Client: The target is 6-carboxy-5,6,7,8-tetrahydropterin synthase: MNKLSFYLSRNFTFDAAHRIIDYSGKCENLHGHTYKLTVTITGKLKSDGMVLDFAILKQIVEENVLERLDHKYLNDVFENPTTEIIAHWIFEKLQKPFEEVNCSIYEVDLTEGVNNKVSIKNERRSE

The starting minibinder is: NEFYPGYTPEQARHSAYITLKVLAYSMRKARRAIARENTEADRAKFRLYRGMYREVLAYYLANQ

This is the structural model for those sequences.
């Protein structure tokens, strides 16, 4: 029983464009994608029966991530906007905001297009 | 095809459509920033996005 943890997830989408520069330094053509983002947090159940209000979870992600990525040319934000780099940046950006509401970011899942997904997970969950 | 190697025609059109939507938004934002504070950085961004937009638009219209 004391090993159970609550995990809260919410799905988001955003549209963005990027270009990957190959080894020769030539820019490839622009690729636009709809990204699917799933943010998973963990925390303690509070006396009101919630870990965190999902509306607050939504607001934190919108303000700290989506306002910076949605409808953006990602090469203005990242030197090399691979799905892995974007997902890592999202994970890092969400750490402090969720800690400020007594939660921890547990997992970020970022899907680029239909078939390609990157997951970043907090390795300390076993405690 | 050549513009989007490895994509089906439908995947290529969809990617181009998303790209155009993103660039149109970015161009409008840059134009508003130029109107408020006319910096070279914002003008350069606008020119960059406009060039990108034109290239992708040409592809998109030719591949309907």
């Amino acid at each position: 029983m004391n090993k159970l943890s609550f995990y809260l997830s919410r799905n988001f989408t955003f549209d963005a464009a990027h270009r990957i520069i190959d080894y020769s330094g030539k820019c490839e053509n622009l690729h636009g994608h709809t990204y699917k983002l799933t943010v998973t947090i963990t925390g303690k159940l509070k006396s009101d029966g919630m870990v965190l209000d999902f509306a607050i979870l939504k607001q934190i992600v919108e303000e700290n991530v989506l306002e910076r990525l949605d409808h953006k040319y990602l090469n203005d934000v990242f030197e090399n906007p691979t799905t892995e780099i974007i997902a890592h940046w999202i994970f890092e950006k969400l750490q402090k905001p969720f800690e400020e509401v007594n939660c921890s970011i547990y997992e970020v899942d970022l899907t680029e297009g239909v078939n390609n997904k990157v997951s970043i997970k907090n390795e300390r969950r076993s405690e | 095809n050549e513009f989007y190697p490895g994509y089906t025609p439908e995947q290529a059109r969809h990617s181009a459509y998303i790209t155009l939507k993103v660039l149109a938004y970015s161009m409008r934002k840059a134009r508003r920033a130029i109107a408020r504070e006319n910096t070279e950085a914002d003008r350069a961004k606008f020119r960059l996005y406009r060039g990108m937009y034109r290239e992708v638009l040409a592809y998109y219209l030719a591949n309907q």

Consultant: All structures and outcomes here are computed rather than measured, with each mutation judged by how a prediction model scores the interface.

Client: What does Y4T do to the starting binder?

Consultant: Loop residue Y4 hydrogen-bonds to the target's L30 backbone and rests against its H31. Predicted affinity is about unchanged, so the start remains the running best. Threonine keeps the H31 contact without the hydrogen bond, and contacts gained elsewhere may compensate.

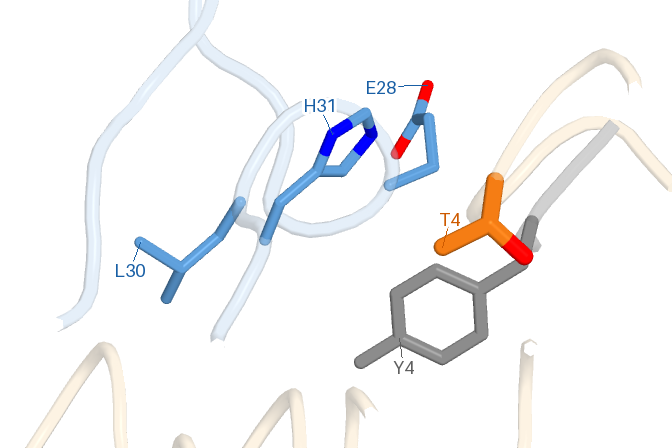
Y4T is shown near target E28, L30 and H31, with the old side chain gray, the new one orange and target residues blue. Throughout, dashed lines are the polar contacts of just the one model drawn; the text counts only contacts that most of the models share.

Client: What about L23P in the first helix?

Consultant: L23 only grazes target L30. The mutant ranks far lower and has no reliable docked position. Proline probably disrupts the helix that carries much of the interface.

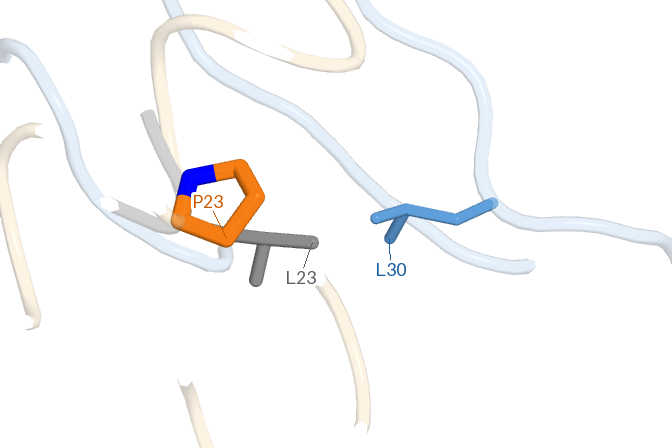
L23P is shown beside target L30.

Client: And I18F, in the same helix?

Consultant: I18 sits against target strand residues D15, G32 and H33. Predicted affinity falls sharply. The binder cannot be placed with confidence, perhaps because the ring is too bulky for this spot.

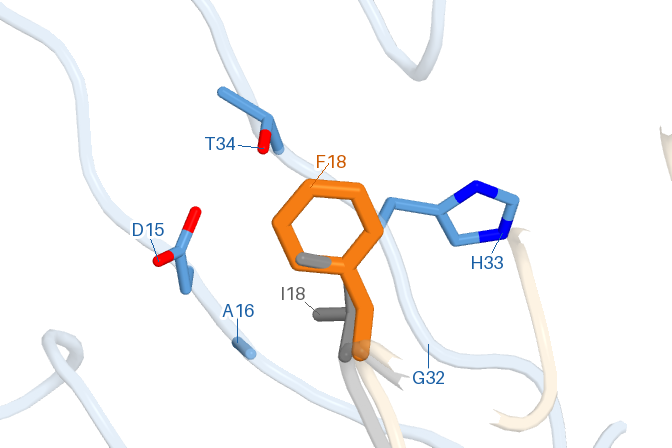
I18F appears with target D15, A16, G32, H33 and T34.

Client: How does Y7H fare?

Consultant: Y7, in a loop, leans on target H31. This mutant is inferior by the score. Histidine hardly reaches H31, suggesting that the larger ring supplies useful packing.

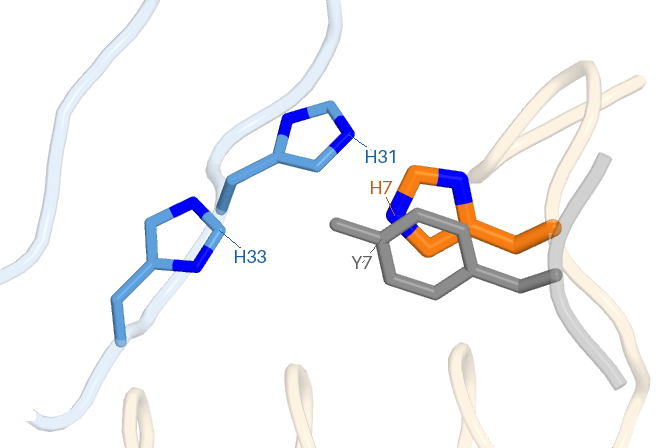
Y7H is drawn with target H31 and H33.

Client: What happens with V22Y?

Consultant: V22, on the first helix, nestles among target D15, A16, A17, H71 and K72. The modelled interface deteriorates badly. No dependable arrangement emerges, and tyrosine probably overfills the space.

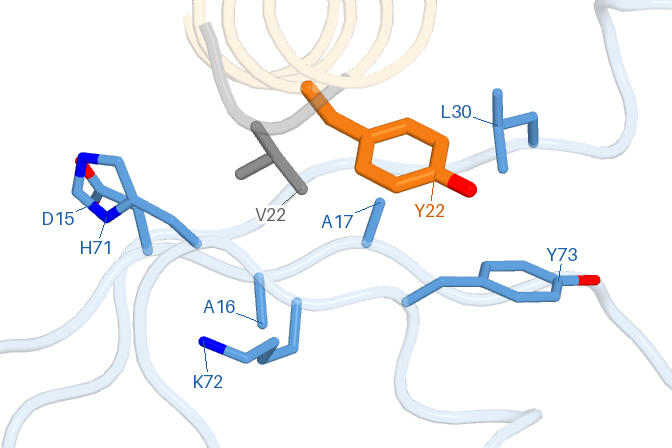
V22Y is shown amid target residues including A16, A17, H71 and K72.

Client: What about I18T+K21H?

Consultant: On the first helix, I18 contacts target D15, G32 and H33, while K21 forms a salt bridge with that same D15. Predicted affinity is lower. Threonine keeps the isoleucine's partners, and histidine trades the bridge for a hydrogen bond to target H71. Either the lost charge pair or the smaller nonpolar surface could be responsible.

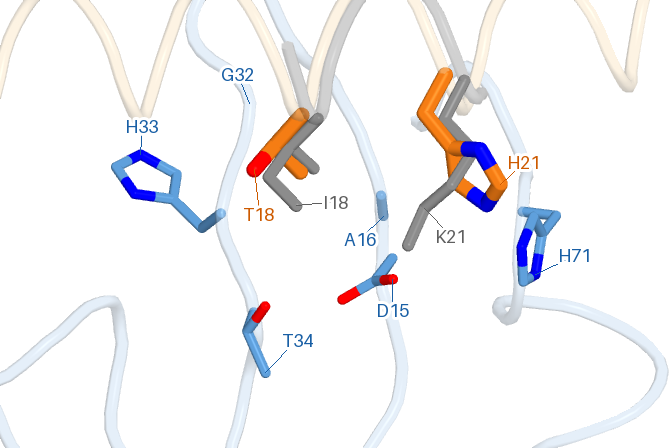
I18T+K21H appears with target residues including D15, G32, H33 and H71.

Client: And V22E?

Consultant: This replaces the valine lying between the target's D15 to A17 strand and its H71 and K72. The mutant ranks far lower, with no trustworthy placement. Burying a charge near target D15 is probably costly. Together with V22Y, this suggests a need for something small and nonpolar.

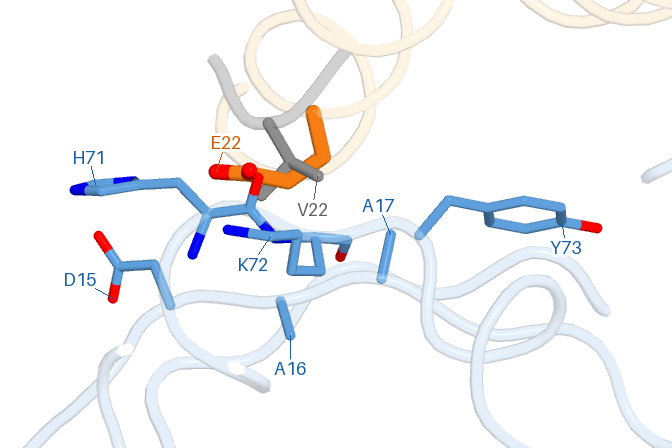
V22E is drawn among target residues including D15, A17, H71 and K72.

Client: What does Y49L do in the second helix?

Consultant: Y49 lies against target Y73 and hydrogen-bonds to target D76. Predicted affinity falls. Leucine makes no lasting contact, presumably for lack of the ring's reach and its hydroxyl.

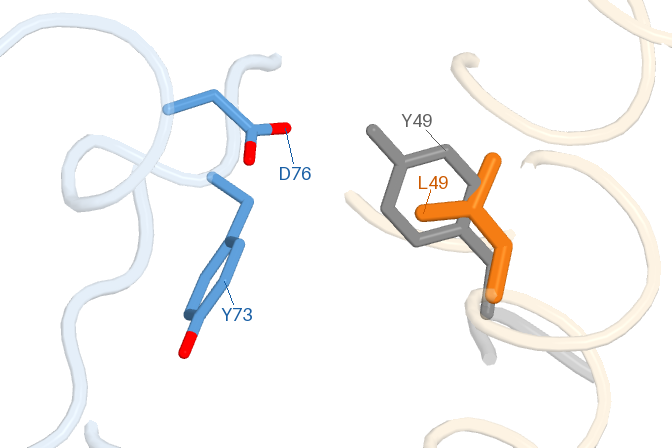
Y49L is shown with target Y73 and D76.

Client: How about F3N+K45N?

Consultant: Loop residue F3 touches target N29 and makes a backbone hydrogen bond to it, while K45, on the second helix, has no steady partner. The ranking hardly moves, and the start is still the running best. N3 makes a backbone bond to target H31 instead, perhaps offsetting the losses, which include binder Y4's bond to target L30.

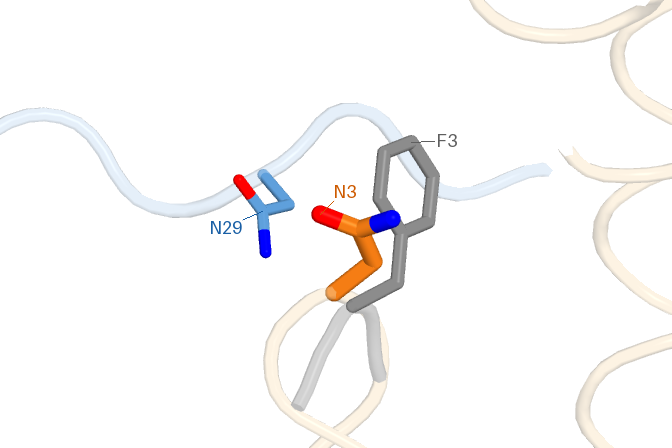
F3N appears beside target N29.

Client: And F3Y+L48E?

Consultant: F3 engages target N29, and L48, on the second helix, has no stable target contact. Predicted affinity rises, making this the running best. Y3 keeps the N29 contacts, while E48 lies near the like charge of target D76. These contacts do not explain the gain, and neither mutation can be credited alone.

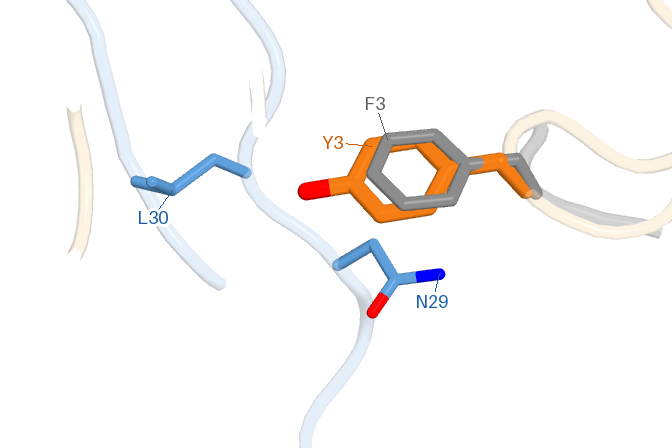
F3Y is drawn with target N29 and L30.

Client: From there, what does Y3S+K45Y do?

Consultant: Y3 holds target N29, and in this background binder K45 forms a salt bridge with target D76. The mutant is far inferior by the score. Serine merely brushes target N29 and H31, and tyrosine scarcely meets D76. Loosening both patches at once may explain the drop.

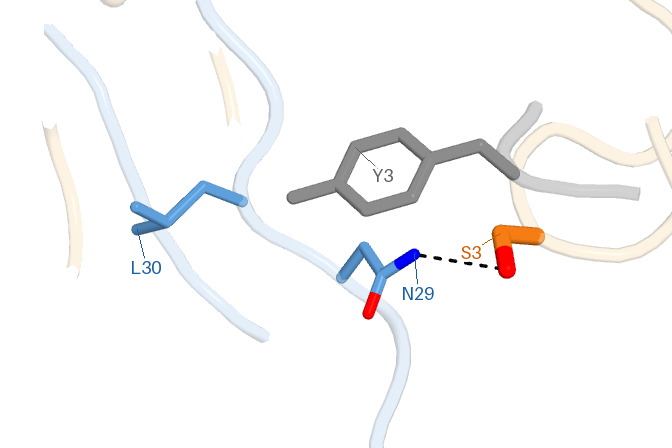
Y3S is shown near target N29 and L30.

Client: What about Y3R+N38D?

Consultant: Y3 contacts target N29, whereas loop residue N38 has no regular partner. Predicted affinity is similar, so the pair is not kept. Arginine preserves the packing and backbone bond at N29, suggesting that a ring is not essential, though binder Y4 and V56 lose contacts with target L30.

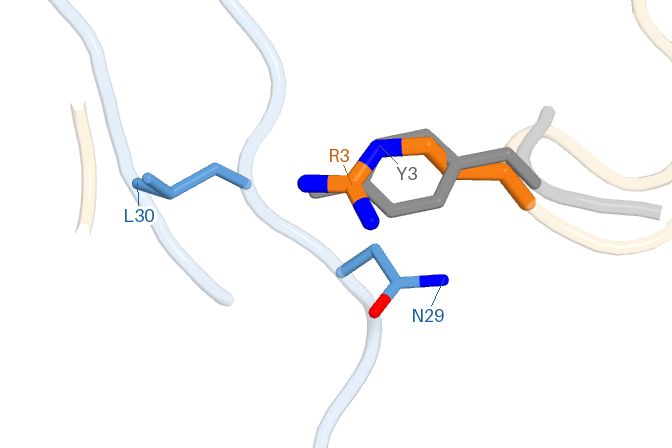
Y3R appears alongside target N29 and L30.

Client: How does S26Q compare?

Consultant: In the running best, S26 on the first helix only skims target H71 and Y73. The mutant ranks about level, and serine stays. Glutamine hydrogen-bonds to the target's H71 backbone and touches its K72, so added contacts need not raise predicted affinity.

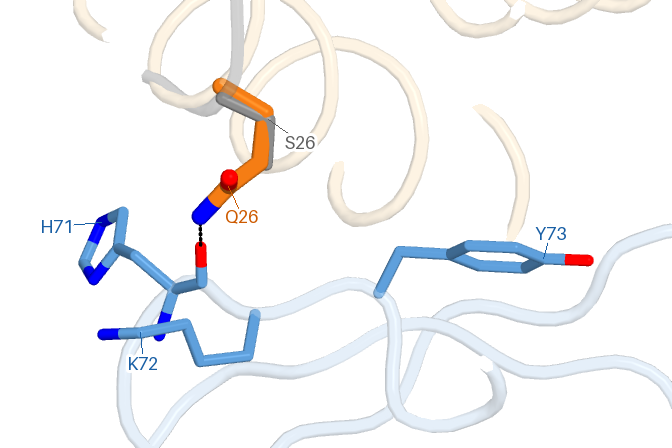
S26Q is drawn with target H71, K72 and Y73.

Client: And A12G?

Consultant: A12, on the first helix, has no persistent target contact. The modelled interface improves, and A12G joins the running best. Glycine makes no contact either, but binder Y4 now meets target L30, and binder E55 forms a salt bridge with target R19. A subtle shift in how the binder sits may be the cause.

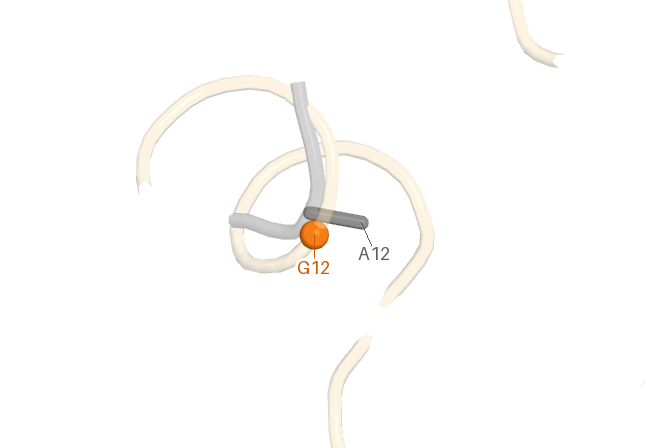
A12G is shown with no target residue close enough to draw.

Client: What does Y25F do?

Consultant: Y25, on the first helix, rests on target H71. Predicted affinity holds steady, and the mutation is not carried forward. Phenylalanine makes the same contact, so the hydroxyl seems dispensable.

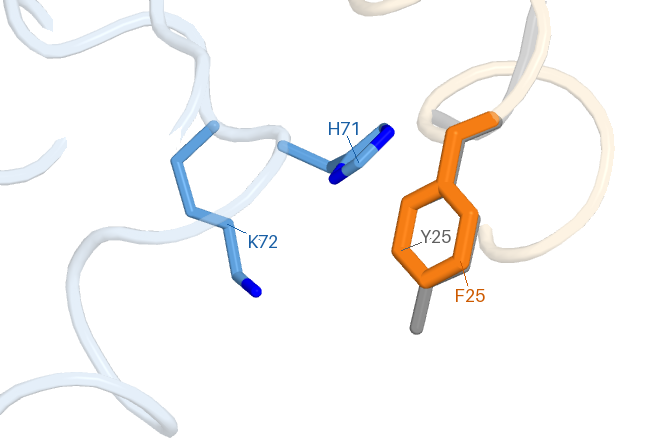
Y25F appears with target H71 and K72.

Client: What about A58P?

Consultant: A58, late in the second helix, has no steady target partner. The mutant ranks higher and becomes the running best. Proline also stays off the target, while binder Y3 gains a hydrogen bond to the target's L30 backbone and binder Y4 loses its packing there. The effect is probably indirect, perhaps through reshaping the end of the helix.

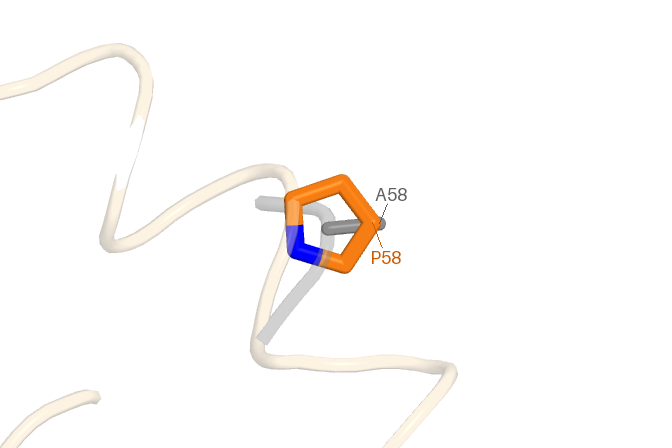
A58P is shown with no target residue near enough to include.

Client: Which design is best overall?

Consultant: The one carrying F3Y+A12G+L48E+A58P, which ranks far above the start and has a confidently predicted interface: NEYYPGYTPEQGRHSAYITLKVLAYSMRKARRAIARENTEADRAKFREYRGMYREVLPYYLANQ

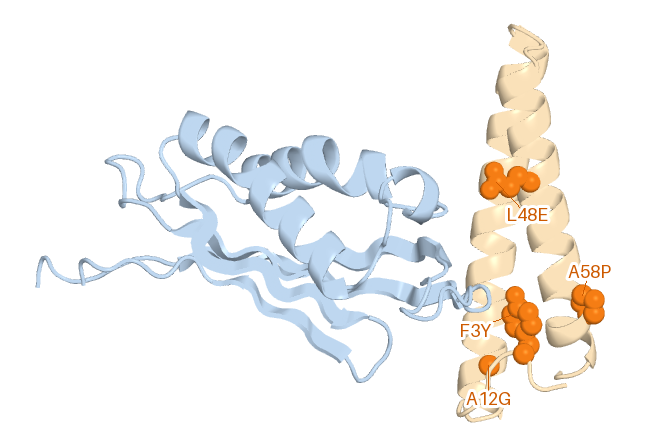
The whole final complex shows the target in pale blue and the binder in pale orange, with side chains that differ from the start as orange spheres.

Client: So what does this target want from a binder?

Consultant: The predictions favor an intact first helix with aliphatic side chains at I18 and V22, fitted against the target's strands. On that helix, S15 and T19 hydrogen-bond to the target's G32 backbone, positive K21 pairs with target D15, and either tyrosine or phenylalanine at 25 covers target H71.

In the binder's loop, they favor tyrosine at 7 against target H31, while positions 3 and 4 tolerate some variety. On the second helix, they favor Y49 reaching target Y73 and D76. There, M52 and V56 cover target L30, and K45 and E55 pair with target D76 and R19 respectively, though no mutant isolates their contributions.

They argue against proline at binder position 23, a bulky ring at 18 or 22, a negative charge at 22, and combining Y3S+K45Y. Positions away from the interface also deserve attention, since glycine at 12 and proline at 58 each raise predicted affinity without a steady target contact.